The target is a DUF2383 domain-containing protein from Bacillota, or possibly one domain of it. The site is a mostly helical surface where aliphatic side chains lie among lysines and small polar residues, and the binder is a nanobody of 119 residues.

Target sequence: MEERKIIKELNKILTLEHGHLGMYKNFLDYSDQELRRTFRRFAEIEIEHINKVKSAVLNMGGKPSTIVEGGDIIGRLFGITINLTNVQEVVKTYSWVEKKSHQGYADFVSKLEQSGGAMQQFIAEIAAANMLESRLMHLWLDDKLKSYGDHKPSQ

Starting nanobody: EVQLVESGGGVVQPGGSLRLSCAASGSIFSINIMYWYRQAAGIERELIATIDSNGITGYVDSVKGRFTISRDNSENTMYLQMNSLRAEDTGLYYCAAETYRDLDINAYWGQGTLVTVSS

Predicted structure:
Amino acid sequence: MEERKIIKELNKILTLEHGHLGMYKNFLDYSDQELRRTFRRFAEIEIEHINKVKSAVLNMGGKPSTIVEGGDIIGRLFGITINLTNVQEVVKTYSWVEKKSHQGYADFVSKLEQSGGAMQQFIAEIAAANMLESRLMHLWLDDKLKSYGDHKPSQ
Amino acid sequence: EVQLVESGGGVVQPGGSLRLSCAASGSIFSINIMYWYRQAAGIERELIATIDSNGITGYVDSVKGRFTISRDNSENTMYLQMNSLRAEDTGLYYCAAETYRDLDINAYWGQGTLVTVSS
């Protein structure tokens, strides 16, 4: 994978991670303390992801994209409307977003590893760490979503 | 809160060296990434080097191989070693840091230190 293409993909990822940060820091459901505490922790993880991706762009000699936080970054990138009126729909949507992020990271890591260069390997290691964390966040959100179904009556 | 104070600027001849320092104080353990920027007269501020909390560094092409960023966590100080200086390196050099606070990414800036490369 060429350096210029890697920088372009990293900057797309950087924009996505800013969108993830917005997802978690701006949703506050005070009636579910577990969800609020976990979303705060997930926001902290997204800040770490932003830092690592920004550092990777700079390590390659690229310029990190300027991102203005706010607005619907995730909706624009995935072509969806995020509905914040229902906690279960938020958890479902955020689980889907994290699953897509994991898939995107996995594809990127695979292409880097096929290239075989030392720089590509270094970037792949950074991306793989973020990939693993996106998968873990997805699995937590999916399990939380199932917990809402546990209270549904038998029909 | 983070406060940043730069020092080490001055006048040097082309081919010379300078070492800039950025002393950080306040909530320094929340710093995620630190930067050096420079600004030449009439030009927008340019990011030139970075170092993250894991020690990963990055440089723009114009300084790569000539400048080295480092940090000394025991003294809460970041450095920029500038070698093989050129007239185009003349400018005001800023230290910057990014932290998180209440889940926002916050940026803090020093006042800048002037580097003049002239023959």

Numbering runs sequentially along each chain, not by an antibody scheme. All structures and outcomes here are computed predictions, not measurements.

In the starting model, the nanobody's CDR2 lies against target S55, L58, N59 and F122, while CDR1 touches target N51. CDR3 covers target R40, A43, I47 and I50 and forms salt bridges to target K25 and K54. Each step is made on the best design so far, the reference, and compared with it.

The first step is I33L+D52N+S53N+A107K. Binder I33, in CDR1, only grazes target N51 and S55, and D52, in CDR2, hydrogen-bonds to and rests against S55. Binder S53 and A107 have no steady contact. With these substitutions, binding is expected to increase greatly, and the variant becomes the reference. L33 packs against target K54, N52 keeps the S55 contacts, N53 adds a hydrogen bond to target N51, and K107 finds no partner. Binder I56 also picks up target S55, and binder L103 reaches target L28. Better packing and the added hydrogen bond plausibly help, but no single substitution can take the credit.

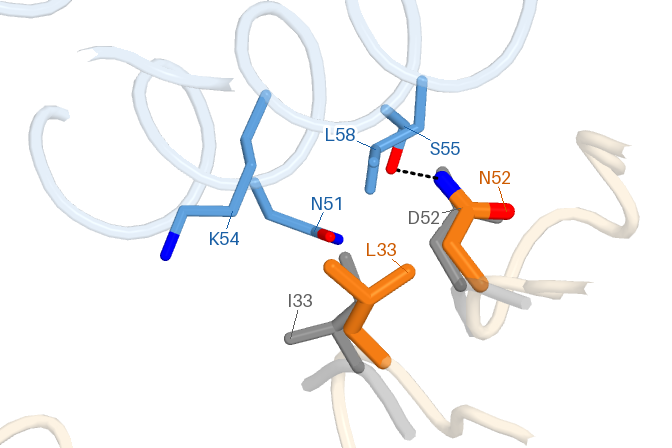
Binder I33L and D52N beside target N51, K54, S55 and L58, with old side chains gray, new ones orange and target residues blue. Each close-up shows one of several predicted models, with close polar atoms joined by dashes; the text goes by what most predictions agree on, which may be fewer bonds.

N52Y replaces the CDR2 asparagine that hydrogen-bonds to target S55. It is predicted to come out far behind the reference. The model cannot place the variant with confidence, so there are no new contacts to read. Most likely a tyrosine ring is too large for a spot where a short side chain already meets the helix.

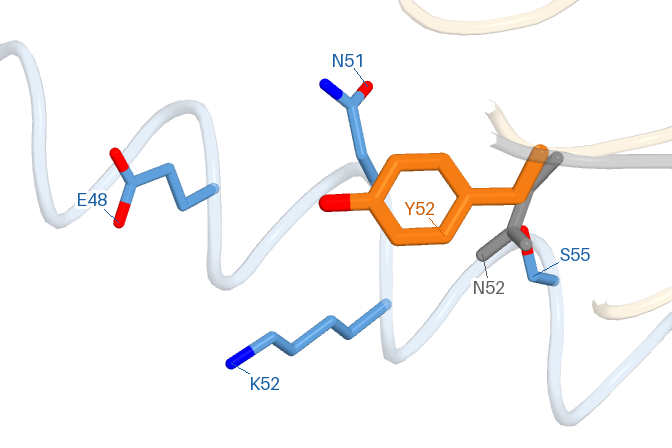
Binder N52Y with target E48, N51, K52 and S55.

In I28T+N52D+D104R+K107L, binder I28 and K107 have no steady partners, whereas N52 bonds to target S55 and D104, in CDR3, pairs with target K25. The combination is a large predicted loss for binding. No reliable pose emerges, and although it is tempting to blame the removal of the salt bridge, this step cannot separate the substitutions.

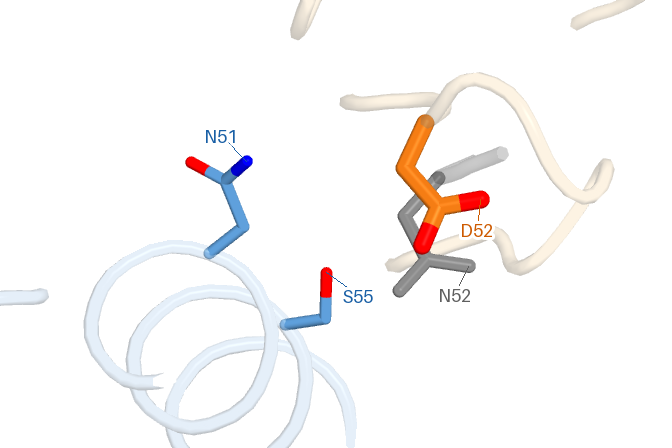
Binder N52D with target N51 and S55.

L33T changes the CDR1 leucine that lies against target K54. As modelled, this binder falls far short of the reference and has no convincing placement. Threonine is shorter, polar and branched close to the backbone, so it probably cannot reach the aliphatic stem of the lysine as leucine does.

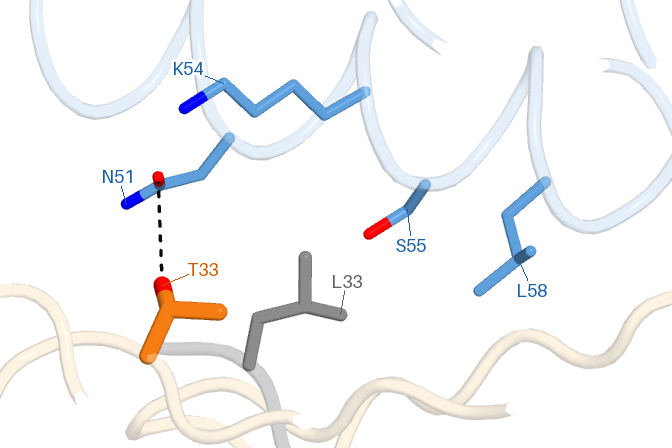
Binder L33T among target N51, K54, S55 and L58.

L103Y alters a CDR3 leucine that nestles among target K25, L28, A43, E44 and I47 and makes a backbone hydrogen bond to K25. The substitution is predicted to impair binding severely, and the docking becomes uncertain. My reading is that this hollow takes a compact aliphatic group but not a long, rigid ring with a hydroxyl at its tip.

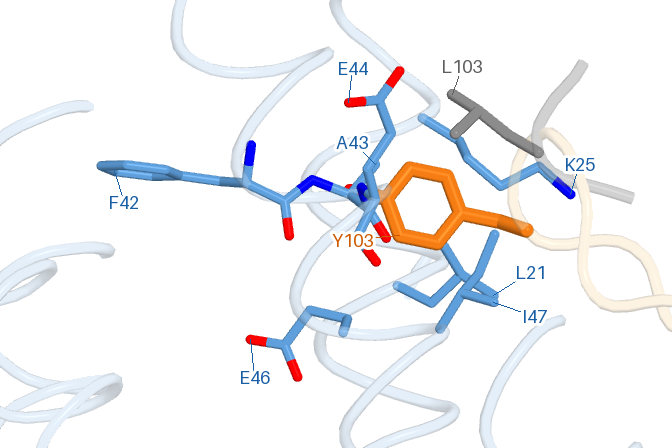
Binder L103Y, laid onto the earlier design's pose, with target L21, K25, A43, E44 and I47.

G58A adds a methyl group to a CDR2 glycine that just brushes target L58 and N59. Binding is expected to decrease relative to the reference. The alanine does pack against target L58, so the contacts do not explain the loss. Glycine may allow a backbone shape or a close approach that alanine disturbs.

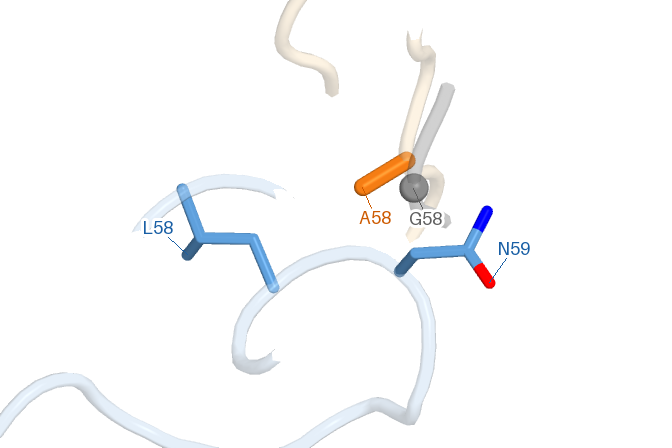
Binder G58A next to target L58 and N59.

Next is L33Y+Y35E+N54E+Y100K. Binder L33 rests on target K54 and Y100 on target I47, while Y35 lightly touches target K54 and L58, and N54 skims target K52. The variant should, by prediction, finish far behind the reference, and its pose is unresolved. Glutamates near lysines look attractive on paper, but any benefit may be outweighed by crowding at position 33 or the loss of aromatic packing.

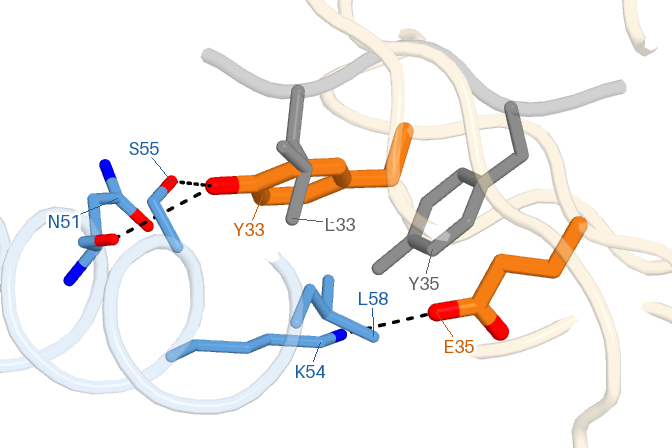
Binder L33Y and Y35E with target N51, K54, S55 and L58.

L33I+T57A+L103K+I105H touches every CDR. Binder L33 contacts target K54, T57 makes a backbone hydrogen bond to target N59, L103 fills the hollow by target A43, and I105 leans on target I50. The set is a heavy loss for computed binding and yields no trustworthy complex. Putting a lysine into the hollow beside target K25 is one plausible cause, though the others may contribute.

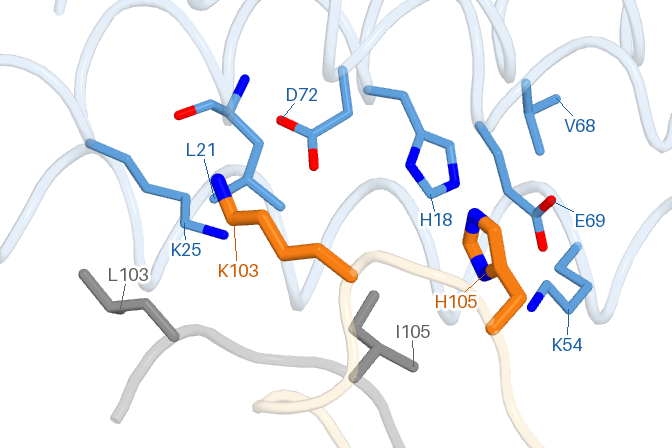
Binder L103K and I105H, laid onto the earlier design's pose, with target H18, L21, K25, K54 and E69.

E98L replaces the CDR3 glutamate that forms a salt bridge with target K54. In the prediction, this binder underperforms the reference by a wide margin, with no settled orientation. Leucine is of similar size but uncharged, which suggests that the carboxylate is what matters here.

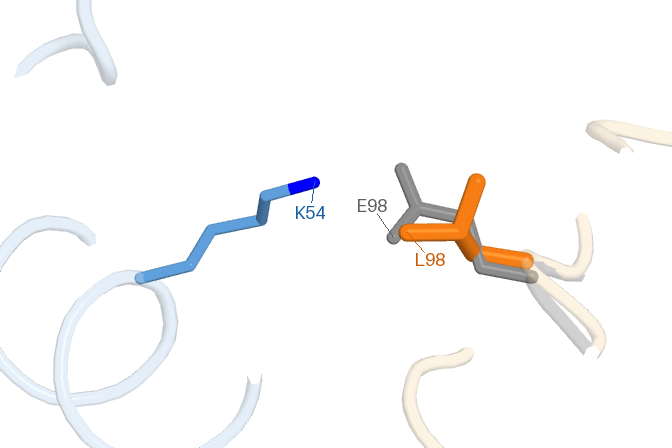
Binder E98L, laid onto the earlier design's pose, with target K54.

D104R, now alone, reverses the charge of the CDR3 aspartate paired with target K25. It improves predicted binding and is carried forward in the new reference. The salt bridge is gone and R104 only grazes K25, so direct contacts do not account for the gain. In the starting model D104 also sits near target E69, and relief of that repulsion is one possibility. The earlier loss with I28T+N52D+D104R+K107L evidently does not come from D104R by itself.

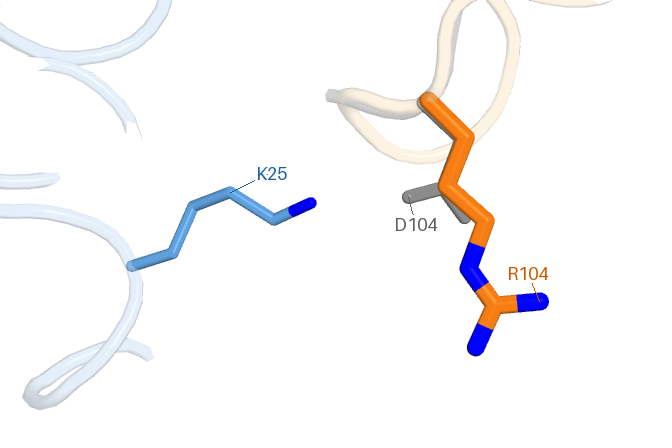
Binder D104R beside target K25.

E98F puts an aromatic ring in place of the glutamate that pairs with target K54. Binding is expected to drop sharply from the reference, and the model finds no dependable pose. Phenylalanine and leucine differ in shape yet fare alike, which strengthens the inference that this position needs its charge.

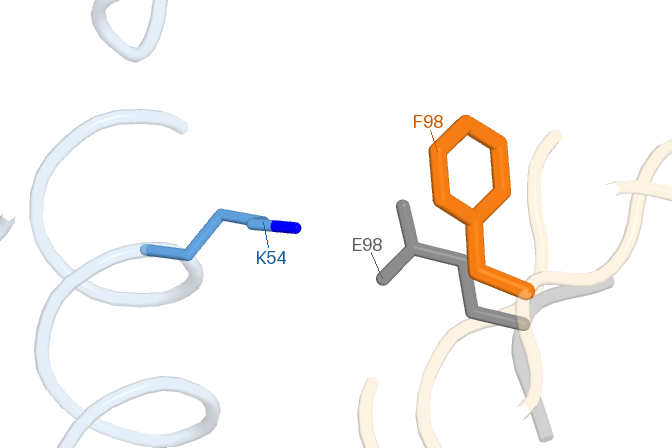
Binder E98F, laid onto the earlier design's pose, with target K54.

N32D changes a CDR1 asparagine in glancing contact with target E48 and N51. It is predicted to come out behind the reference. D32 still brushes N51 but no longer E48, and elsewhere binder I56 loses its packing against target I126. Repulsion from E48 could be shifting the nanobody a little on the helix.

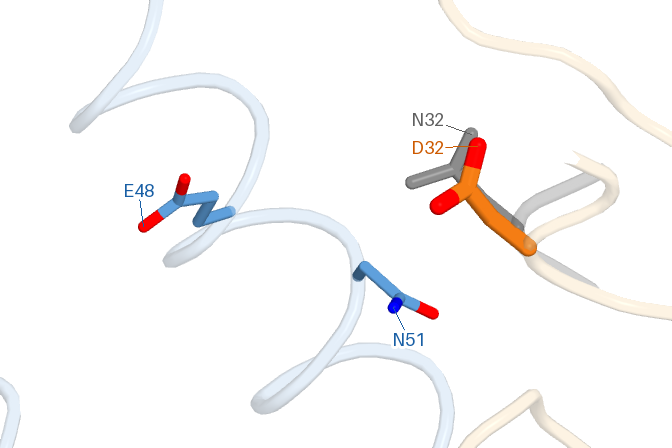
Binder N32D with target E48 and N51.

In F29S+L33I+N52F+R104D, binder F29 has no steady contact, L33 now packs against target K54 and L58, N52 bonds to target S55, and R104 skims target K25. Together the substitutions are a large predicted loss, with no pose firm enough to inspect. R104D undoes a favorable change, and phenylalanine at 52 brings bulk without a hydrogen-bonding group, so there are several suspects.

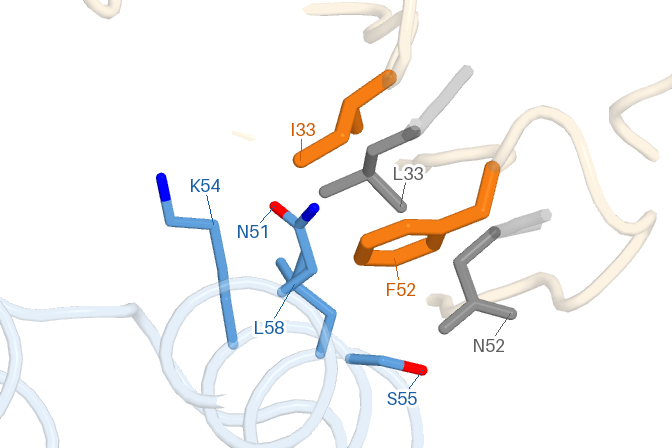
Binder N52F and L33I with target N51, K54, S55 and L58.

N32D+L33V+N52P+Y100F alters binder N32 near target E48 and N51, L33 on target K54 and L58, N52 on target S55, and Y100 on target I47. The modelled binder performs far below the reference and cannot be docked reliably. N32D is already unfavorable alone, valine shortens the reach at 33, and proline removes the amide and may distort CDR2. The effect of Y100F cannot be read in this company.

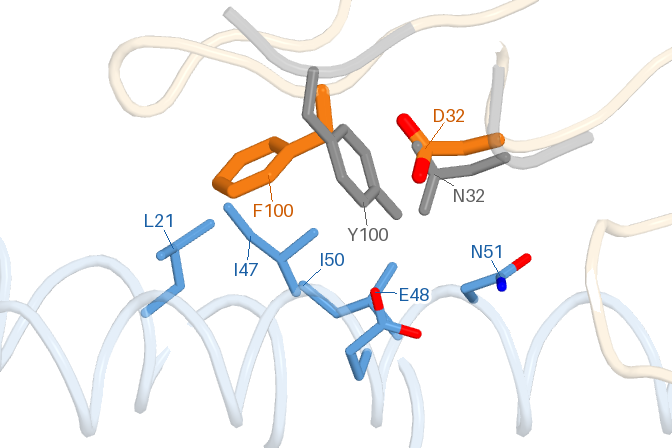
Binder Y100F and N32D, laid onto the earlier design's pose, with target L21, I47, E48, I50 and N51.

N52D restores the starting aspartate in place of the asparagine that bonds to target S55. It weakens predicted binding relative to the reference. D52 keeps both the hydrogen bond and the packing with S55, but binder N53 loses its bond to target N51, and binder I56 comes away from target S55 and I126. The neutral amide therefore seems to help seat the rest of CDR2.

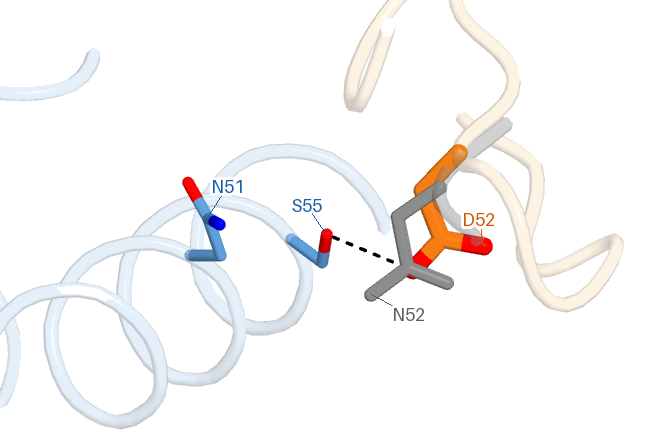
Binder N52D alongside target N51 and S55.

I56Y replaces the CDR2 isoleucine that sits against target S55, F122 and I126. Binding is expected to fall far below that of the reference, and no clear pose remains. One might imagine tyrosine stacking on F122, but the space more likely suits a smaller, branched aliphatic side chain.

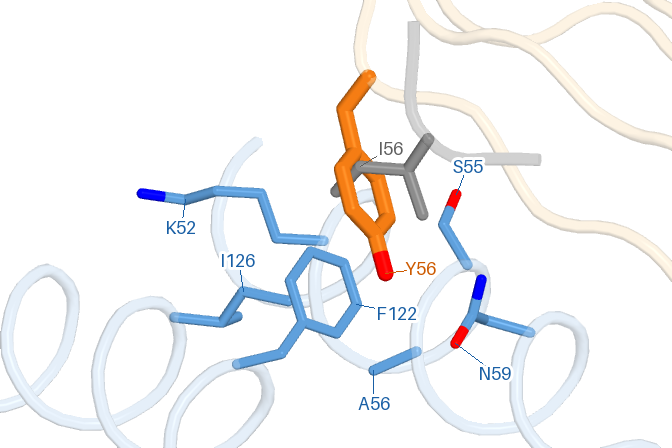
Binder I56Y with target K52, S55, A56, N59, F122 and I126.

The best design overall is the starting nanobody with I33L+D52N+S53N+D104R+A107K. Its predicted binding is far better than at the start, although the modelled interface is only moderately confident.

Final nanobody: EVQLVESGGGVVQPGGSLRLSCAASGSIFSINLMYWYRQAAGIERELIATINNNGITGYVDSVKGRFTISRDNSENTMYLQMNSLRAEDTGLYYCAAETYRDLRINKYWGQGTLVTVSS

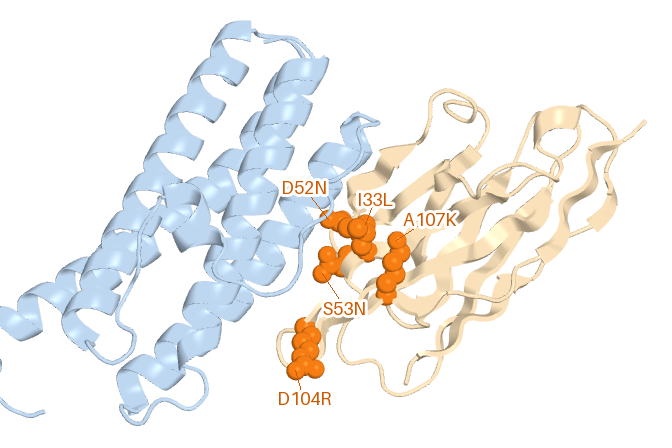
The whole final complex, with the target pale blue, the binder pale orange and the side chains that differ from the start as orange spheres.

For this target, the predictions favor short, neutral amides in CDR2, with N52 on target S55 and, less certainly, N53 on target N51. Around them, binder I56 packs against target F122 and I126, T50 meets target L58, T57 makes a backbone hydrogen bond to target N59, and glycine is preferred to alanine at binder position 58. Target K54 appears to want both an acid at binder 98 and a leucine at 33 alongside it. In CDR3, Y100 covers target I47, though it is never varied alone, and L103 fills the neighboring hollow. At binder 104, arginine is favored over aspartate even at the cost of a salt bridge.

The predictions disfavor tyrosine at binder positions 52, 56 and 103, aspartate at 32 and 52, threonine at 33, and hydrophobic replacements for E98. Overall they point to compact side chains that fit the helical surface closely, with negative charge placed where it meets target K54.